The target is the Rho-binding antiterminator from Shewanella.

Target sequence, whose residues carry no prefix: MKQSEEQNILACEYHDYIEIICLYRYNVTITLTDNRLIQGQFHTTGFTTHQQHKYEVIKGFDDNQHPIEVKLTEIVKIDVNNQNAQFSSVRFDL

Starting antibody Fv, with heavy (H:) and light (L:) chains each numbered sequentially: VH: QVQLVESGGGVVQPGRSLRLSCAASGFTFSDYFMHWVRQAPGKGLEWVAVMAARSSVKDYVDSVKGRFTISRDNSKNTLYLQMNRLRAEDTAVYYCARDSYFTTVVSGVLEFGGLDVWGQGTTVTVSS VL: DIQMTQSPSSLSASVGDRVTITCRASQGISNDLGWYQQKPGKAPKRLIYAVSNLDSGVPSRFSGSGSGTEFTLTISSVQPEDFVTYYCLQGRELPWTFGGGTKVEIK

In silico complex, binder last:
């Protein structure tokens, strides 16, 4: 389980991947810590407050055009579905 | 009062280098992607480069790739453009601009904001 | 790369006229289109983002419309301060590209 520490620091390398998918608006599949899959396109980052703590999120739309947010700390893996993308897959581990 | 102020322009010979700076104030600089846009004398606007907010992610217009390097120092609230091997066609006013990509979703819609804050520009003249 | 064709390159108008400026994208850009105003010797200023949303402080005589590949900036009753240059910008994909500009001149 990669969430046991109140670690709010995402390694700089993983921030690269987050900002790449937002900059180029890639179509991605995100695997969450609870094994859910989210398919969509993310356009920006931001913050959300939960239990008086701020968490960094990515914001976008799922494949049904519904708005979604994903907390960065809940991401296990990002798979990029686009051809000729700067990366095809990245796994977040701690 | 959100503000961007460019500096570092000047007159240089072809093949030389210049480093432009853009000082940001009045907002959380590290939350925003930042851009350089240039305008040659009497001409239109040309997008040059973008720098991501907290990572090393960046991209450029083809005509400057390999010669220009965009960078930032979030601890100094400053964006940079290192311009090497300058050519006459690089002569322009250089603007830094803030990307207004949305940090919040309004009415369930994520919208393109473009460049909402611009500096006054700094002039680069490349002539022999 | 997405080409933005802006027309006309210049136009003449009298105060009070309705002015229409058009940008056409070489491929679909959804609503990722903004309009910018530039006064001589000054930096550009955002007028409109996402096709039709007026930036804060922009007079209501400005409006934007369009979608996909065809976009229009309208000034319903042009004022003396509006005789300047206008640019569209697409932000759908990198490199971002501006239209060639439209200079609005007093007749």
């Amino acid at each position: 389980m990669k969430q046991s520490e109140e670690q709010n620091i995402l390694a700089c390398e993983y921030h690269d991947y987050i900002e790449i998918i937002c900059l180029y608006r890639y179509n991605v599949t995100i695997t969450l810590t609870d094994n859910r899959l989210i398919q969509g396109q993310f356009h920006t980052t931001g913050f959300t407050t939960h239990q008086q703590h701020k968490y960094e999120v990515i914001k976008g739309f799922d494949d049904n055009q519904h708005p979604i947010e994903v907390k960065l700390t809940e991401i296990v893996k990002i798979d990029v579905n686009n051809q000729n993308a700067q990366f095809s897959s990245v796994r977040f581990d701690l | 009062q959100v503000q961007l102020v460019e500096s570092g322009g000047g007159v240089v010979q072809p093949g030389r280098s210049l480093r432009l700076s853009c000082a940001a104030s009045g907002f959380t600089f590290s939350d925003y992607f930042m851009h350089w846009v240039r305008q040659a004398p009497g001409k239109g606007l040309e997008w040059v480069a973008v720098m991501a907010a907290r990572s090393s992610v960046k991209d450029y217009v083809d005509s400057v790739k390999g010669r220009f390097t965009i960078s930032r120092d979030n601890s100094k609230n400053t964006l940079y453009l290192q311009m090497n091997r300058l050519r006459a066609e690089d002569t322009a006013v250089y603007y830094c601009a803030r990307d207004s990509y949305f940090t919040t979703v309004v009415s369930g819609v994520l919208e393109f904001g473009g460049l909402d804050v611009w500096g006054q520009g700094t002039t680069v003249t490349v002539s022999s | 790369d997405i080409q933005m064709t802006q027309s006309p390159s210049s136009l003449s108008a009298s105060v009070g006229d309705r002015v229409t400026i058009t940008c056409r994208a070489s491929q679909g850009i959804s609503n990722d289109l903004g309009w910018y105003q530039q006064k001589p010797g000054k930096a550009p200023k955002r007028l409109i983002y996402a096709v039709s949303n007026l930036d804060s402080g922009v007079p209501s005589r400005f409006s934007g419309s369009g979608s996909g590949t065809e976009f229009t900036l309208t000034i319903s009753s042009v004022q003396p301060e509006d005789f300047v240059t206008y640019y569209c910008l697409q932000g759908r994909e990198l490199p971002w590209t501006f239209g060639g500009g439209t200079k609005v001149e007093i007749k």

All structures and binding effects here are computed estimates that only experiments could confirm.

The first mutant is H:Leu110→Tyr + L:Leu94→Ser. H:Leu110, in CDR-H3, rests on the target's strand residues Gly60 and Phe61, while L:Leu94, in CDR-L3, covers Leu23 and Tyr24 on its helix. The calculation strongly disfavors the pair, and no reliable pose emerges. Serine probably gives up hydrophobic contact and tyrosine may crowd the strand, but either could be responsible.

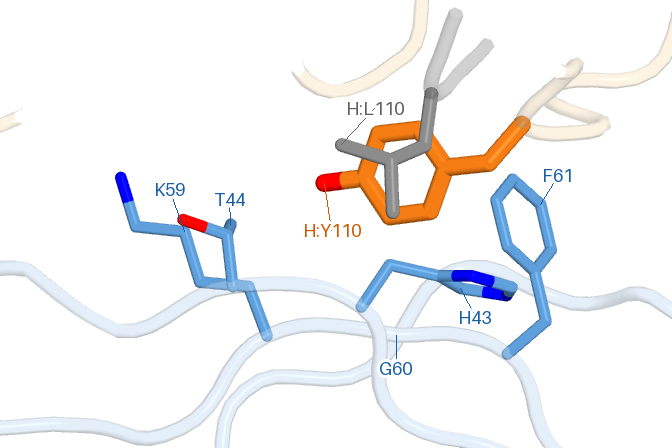
H:Leu110→Tyr near Gly60 and Phe61, with the old side chain gray, the new one orange and target residues blue. Only one of the repeated predictions is pictured each time, with dashes for its possible hydrogen bonds; the text goes by what most predictions agree on, which may be fewer bonds.

H:Leu110→Ile + H:Phe112→Tyr changes the same leucine on Gly60 and Phe61, along with a CDR-H3 phenylalanine that grazes the target's loop residue Arg25. The calculation is essentially indifferent, and the starting design stays. H:Ile110 only brushes Phe61, H:Tyr112 settles against His43, and H:Ser56 loses its hydrogen bond to Asp16. Gains and losses may cancel.

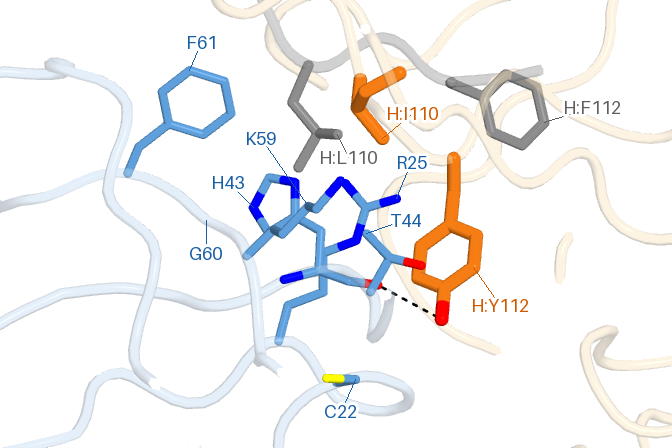
H:Leu110→Ile + H:Phe112→Tyr, with target residues including Arg25, His43 and Phe61.

Next comes H:Tyr101→Phe + H:Thr104→Asp, both in CDR-H3. The tyrosine lies against Thr44, and the threonine has no lasting target contact. This mutant is favored by the calculation and becomes the best design so far. H:Phe101 still lies on Thr44 and H:Asp104 remains free, so the contacts do not explain the gain. Shedding a hydroxyl might make the ring easier to bury.

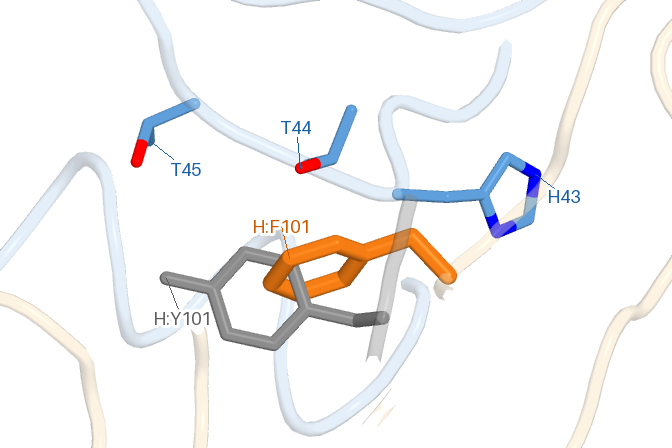
H:Tyr101→Phe beside His43, Thr44 and Thr45.

On that background, H:Val109→Thr + L:Arg92→Gln replaces a CDR-H3 valine that skims Pro67 and a CDR-L3 arginine close to the like-charged Arg25. The calculation disfavors it. H:Thr109 still skims Pro67, and L:Gln92 lightly touches Arg25 and Gln41. Removing an apparent repulsion is not enough, and the contacts offer no clear cause.

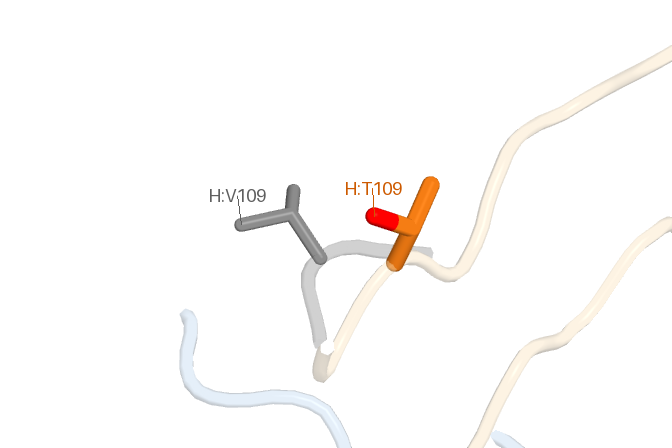
H:Val109→Thr, with the old binder overlaid on the new pose and no target residue near enough to draw.

H:Thr103→Ser + L:Arg92→Gln pairs the same removal of charge near Arg25 with a change at a CDR-H3 threonine that makes no persistent contact. This too is disfavored. H:Ser103 stays off the target and L:Gln92 just reaches Arg25. Suspicion falls on the glutamine, common to both mutants, although it is never tested alone.

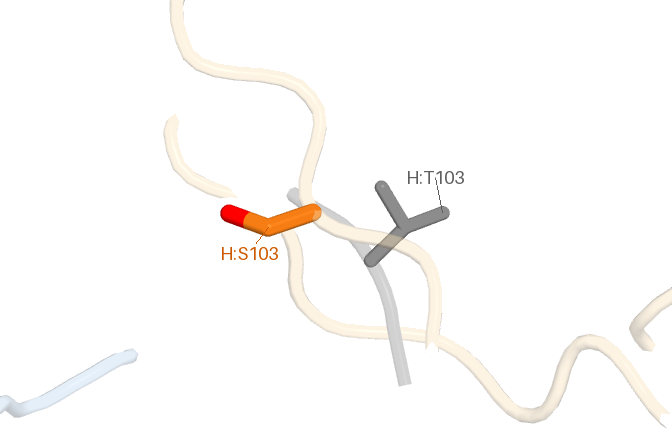
H:Thr103→Ser, with no target residue within drawing range.

H:Phe33→Leu + H:Ser55→Arg alters two residues facing the helix. H:Phe33, in CDR-H1, covers Glu19, Cys22 and Leu23. H:Ser55, in CDR-H2, sits against His15 and Asp16 and hydrogen bonds to Glu19 through both backbone and side chain. The combination is heavily disfavored, with no dependable pose. Arginine may be too large here despite the nearby acids, and leucine may not replace the ring's broad surface.

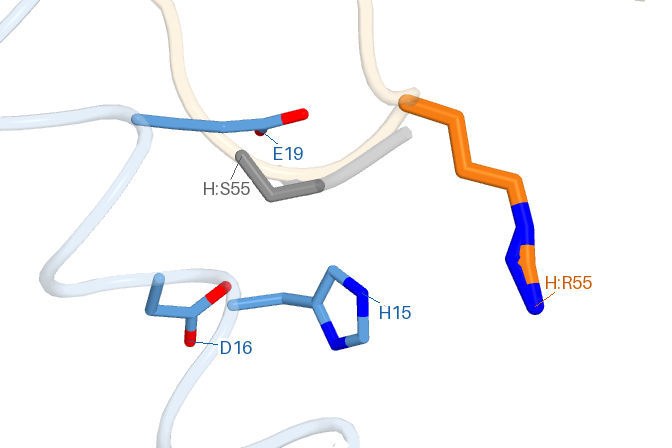
H:Ser55→Arg next to His15, Asp16 and Glu19.

The next mutant is H:Arg54→Asn + H:Lys58→Glu + H:Gly108→Ser. In CDR-H2, H:Arg54 forms a salt bridge with Glu56, hydrogen bonds to Thr45, leans on Phe47 and binds Glu19 through its backbone, while H:Lys58 grazes Tyr24. H:Gly108, in CDR-H3, brushes Gln65 and Pro67. The calculation comes out strongly against this mutant and cannot place it with confidence. Removing two positive charges and adding a negative one plausibly suits this acidic region poorly.

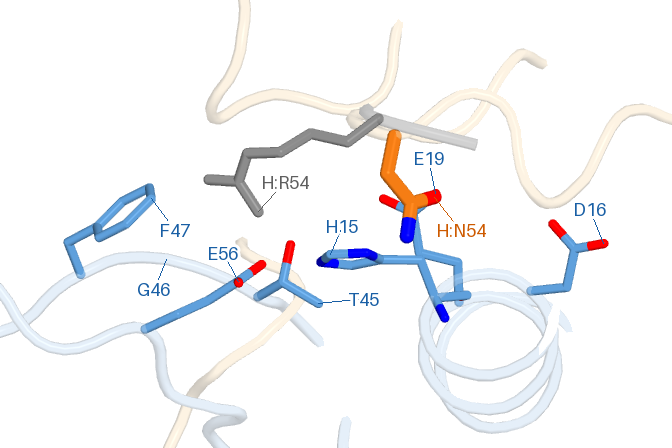
H:Arg54→Asn, with the mutant overlaid on the earlier pose near Glu19, Thr45, Phe47 and Glu56.

H:Asp59→Gly + H:Val109→His removes a CDR-H2 aspartate hydrogen bonded to Tyr24 and replaces the valine at the edge of Pro67. It is strongly disfavored, again without a trustworthy pose. Glycine cannot supply the side-chain hydrogen bond, a likely cost, though the bulkier, polar histidine may contribute.

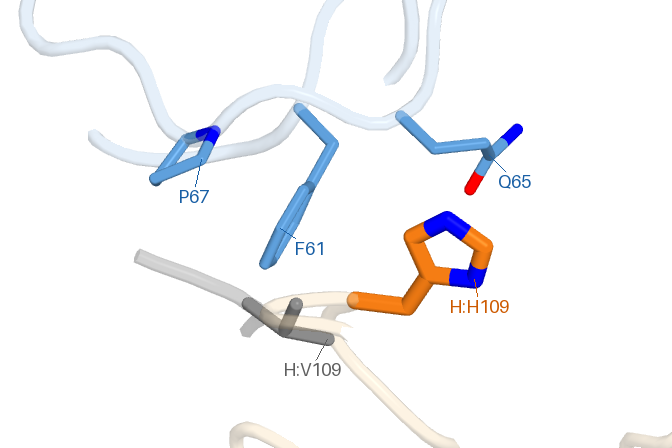
H:Val109→His near Phe61, Gln65 and Pro67.

H:Thr103→Ser + H:Gly108→Asp + H:Phe112→Leu lies entirely in CDR-H3. The threonine is free of the target, the glycine brushes Gln65 and Pro67, and the phenylalanine grazes Arg25. The calculation favors this mutant, and all three mutations are carried forward. H:Leu112 now meets Phe61, H:Ser103 lightly touches Lys59, Gly60 and Pro67, and H:Asp108 just reaches His66 and Pro67. H:Phe101 gains Gly60, H:Val105 gains Ile68 and H:Val57 gains Leu23. A closer fit of the loop to the strands seems to outweigh the lost contacts, which include the salt bridge from L:Asp32 to Arg25.

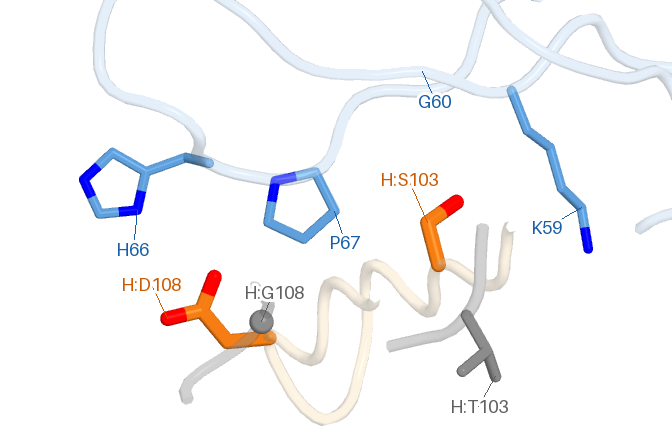
H:Thr103→Ser + H:Gly108→Asp beside Lys59, Gly60, His66 and Pro67.

H:Ser55→Gly + H:Val109→Ile takes away a serine that lies against Glu19 and hydrogen bonds to it, and enlarges the valine skimming Pro67. Favored by the calculation, it becomes the best design so far. H:Gly55 hardly touches Glu19, and H:Ile109 still only skims Pro67. H:Arg54 leaves Thr45 and Phe47 and lies against Glu19, while H:Ser56 hydrogen bonds to Asp16. Glycine may let CDR-H2 settle more comfortably on the helix, but its effect cannot be separated from the isoleucine's.

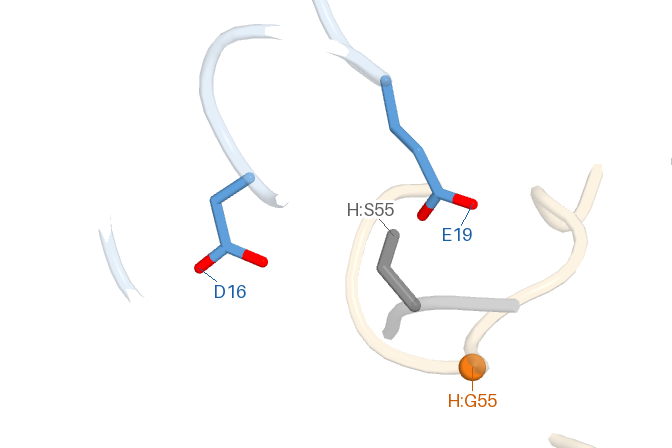
H:Ser55→Gly beside Asp16 and Glu19.

In H:Asp59→Tyr + L:Gly91→Gln, the aspartate both contacts and hydrogen bonds to Tyr24, and the CDR-L3 glycine makes a backbone hydrogen bond to Arg25. The result is strongly disfavored. The binder shifts, with H:Tyr59 landing on Gln86 and L:Gln91 only grazing Tyr24. H:Val57 loses Leu23, and H:Phe101 loses His43 and Lys59. There is probably too little room for one or both larger side chains.

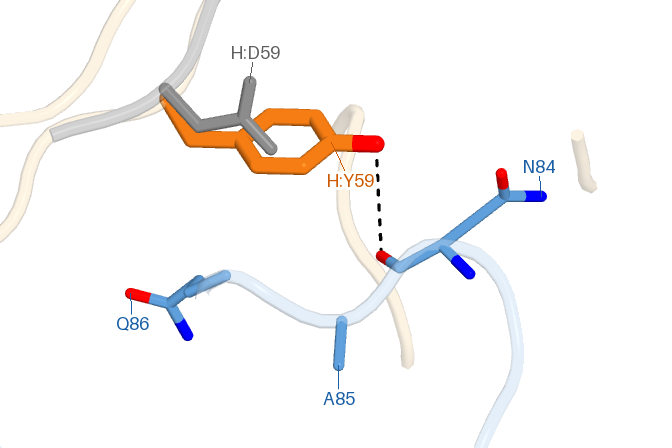
H:Asp59→Tyr, with the old binder overlaid on the new pose near Asn84, Ala85 and Gln86.

H:Arg54→His + H:Leu110→His replaces the arginine lying on His15 and Glu19 and the leucine now resting on Phe61 and Gln65. The calculation disfavors this pair. H:His54 keeps those contacts and adds hydrogen bonds to His15, Glu19 and Glu56, but H:His110 loses steady contact with the target. The extra hydrogen bonds apparently do not repay the lost hydrophobic packing, the lost positive charge, or both.

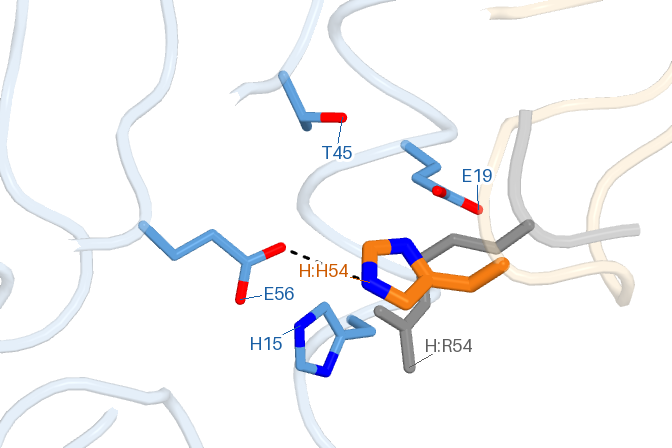
H:Arg54→His among His15, Glu19, Thr45 and Glu56.

H:Phe101→Leu + H:Val105→Ile makes two conservative changes in CDR-H3. The phenylalanine spans His43, Thr44, Lys59, Gly60 and Phe61, and the valine lies along Pro67, Ile68 and Glu69. This mutant is disfavored. In a shifted pose, H:Leu101 retains only Thr44 and H:Ile105 comes away, although H:Ile109 picks up Pro67 and H:Leu112 picks up His43. Shape seems to matter here as well as hydrophobicity.

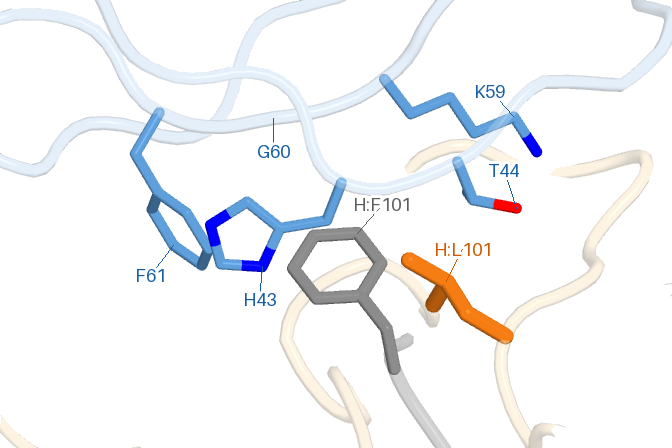
H:Phe101→Leu with His43, Thr44, Lys59, Gly60 and Phe61.

H:Ser103→Thr + H:Asp104→Thr + H:Asp108→Pro restores two starting threonines and introduces a proline. H:Ser103 brushes Lys59, Gly60 and Pro67, H:Asp104 grazes Pro67, and H:Asp108 lies on Pro67 and hydrogen bonds to His66. The calculation disfavors the set. Both threonines have faint contact at most, H:Pro108 loses the hydrogen bond, and the unchanged H:Val105 lets go of Pro67, Ile68 and Glu69. These positions may help hold the loop in a shape that presents the valine.

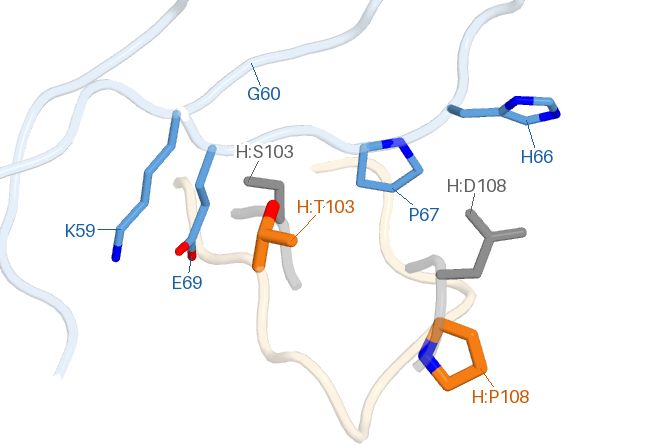
H:Ser103→Thr + H:Asp108→Pro near Lys59, Gly60, His66, Pro67 and Glu69.

H:Val57→Leu + H:Asp104→Trp enlarges a CDR-H2 valine nestled among Asp16, Glu19, Ile20 and Leu23, and the aspartate at the fringe of Pro67. It is heavily disfavored by the calculation. H:Leu57 keeps its partners except Asp16, while H:Trp104 turns up on His15, Ile18, Glu19 and Thr45, hydrogen bonding to Glu19. The pose moves, costing contacts with Cys22, Tyr24 and Lys59. The tryptophan's new contacts seem to come at the expense of the established fit.

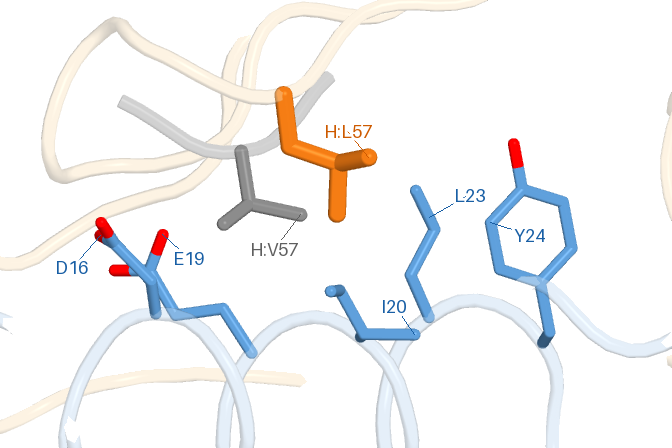
H:Val57→Leu against Asp16, Glu19, Ile20, Leu23 and Tyr24.

H:Phe101→Asp + H:Leu112→Phe changes the ring spanning His43, Thr44 and Lys59 through Phe61, and reverts the leucine on Phe61. The calculation strongly disfavors it. H:Asp101 scarcely reaches Thr44, H:Phe112 returns to grazing Arg25, and the binder shifts, losing contacts with Cys22, Leu23 and Pro67. A small charged side chain is probably a poor substitute for a ring that covers so much surface.

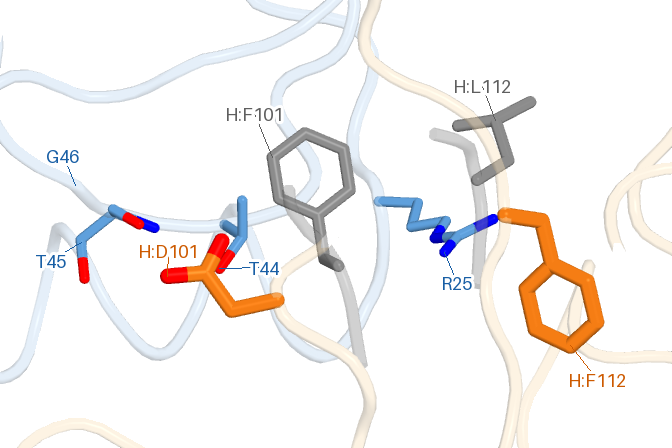
H:Phe101→Asp + H:Leu112→Phe, with the old binder overlaid on the new pose near Arg25, Thr44, Thr45 and Gly46.

H:Leu110→Met + L:Asn31→Tyr replaces the leucine on Phe61 and Gln65 and a CDR-L1 asparagine that brushes Gln65. This mutant is disfavored. H:Met110 keeps both contacts, and L:Tyr31 finds no stable partner. The contacts say little about why, though ordering a flexible methionine could carry a cost.

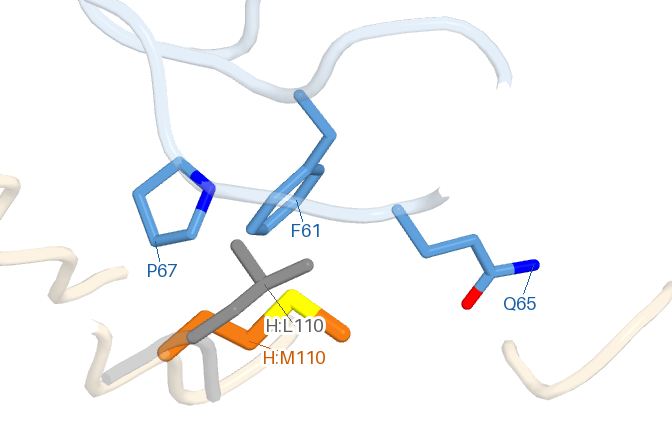
H:Leu110→Met beside Phe61, Gln65 and Pro67.

The best design overall carries H:Ser55→Gly + H:Tyr101→Phe + H:Thr103→Ser + H:Thr104→Asp + H:Gly108→Asp + H:Val109→Ile + H:Phe112→Leu. The calculation favors it strongly over the start, with moderate confidence in the predicted interface.

Its sequence is: VH: QVQLVESGGGVVQPGRSLRLSCAASGFTFSDYFMHWVRQAPGKGLEWVAVMAARGSVKDYVDSVKGRFTISRDNSKNTLYLQMNRLRAEDTAVYYCARDSFFSDVVSDILELGGLDVWGQGTTVTVSS VL: DIQMTQSPSSLSASVGDRVTITCRASQGISNDLGWYQQKPGKAPKRLIYAVSNLDSGVPSRFSGSGSGTEFTLTISSVQPEDFVTYYCLQGRELPWTFGGGTKVEIK

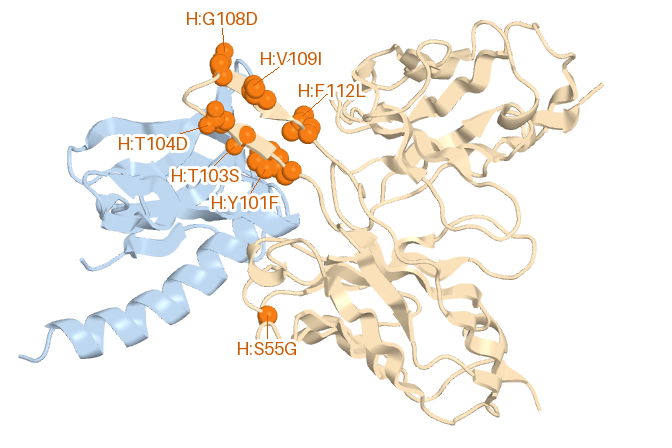
The whole final complex, with the target pale blue, the binder pale orange and the side chains that differ from the start as orange spheres.

The predictions favor a binder that holds both the target's helix and its strands, though the mutations came in groups and individual roles remain inferences. On the helix, the aromatic H:Phe33 and the aliphatic H:Val50, H:Val57 and L:Leu94 gather around Leu23. Glu19 takes backbone hydrogen bonds from H:Ala53 and the positively charged H:Arg54, with a small residue at H:55 alongside, and Asp16 pairs with the hydroxyl of H:Ser56. Tyr24 is best served by aspartate at H:59, while Arg25 meets the backbone of L:Gly91 and forms a salt bridge with H:Asp99.

On the strands, the calculation favors phenylalanine at H:101 across His43, Thr44 and Lys59 through Phe61, leucines at H:110 and H:112 on Phe61, valine at H:105 along Pro67 through Glu69, and aspartate at H:108 for His66. The predictions argue against bulk at H:55, H:59, H:104 or L:91, polar replacements for the hydrophobic anchors, and proline at H:108. They give no support to replacing H:Arg54 or L:Arg92, or to adding contacts that displace the existing ones.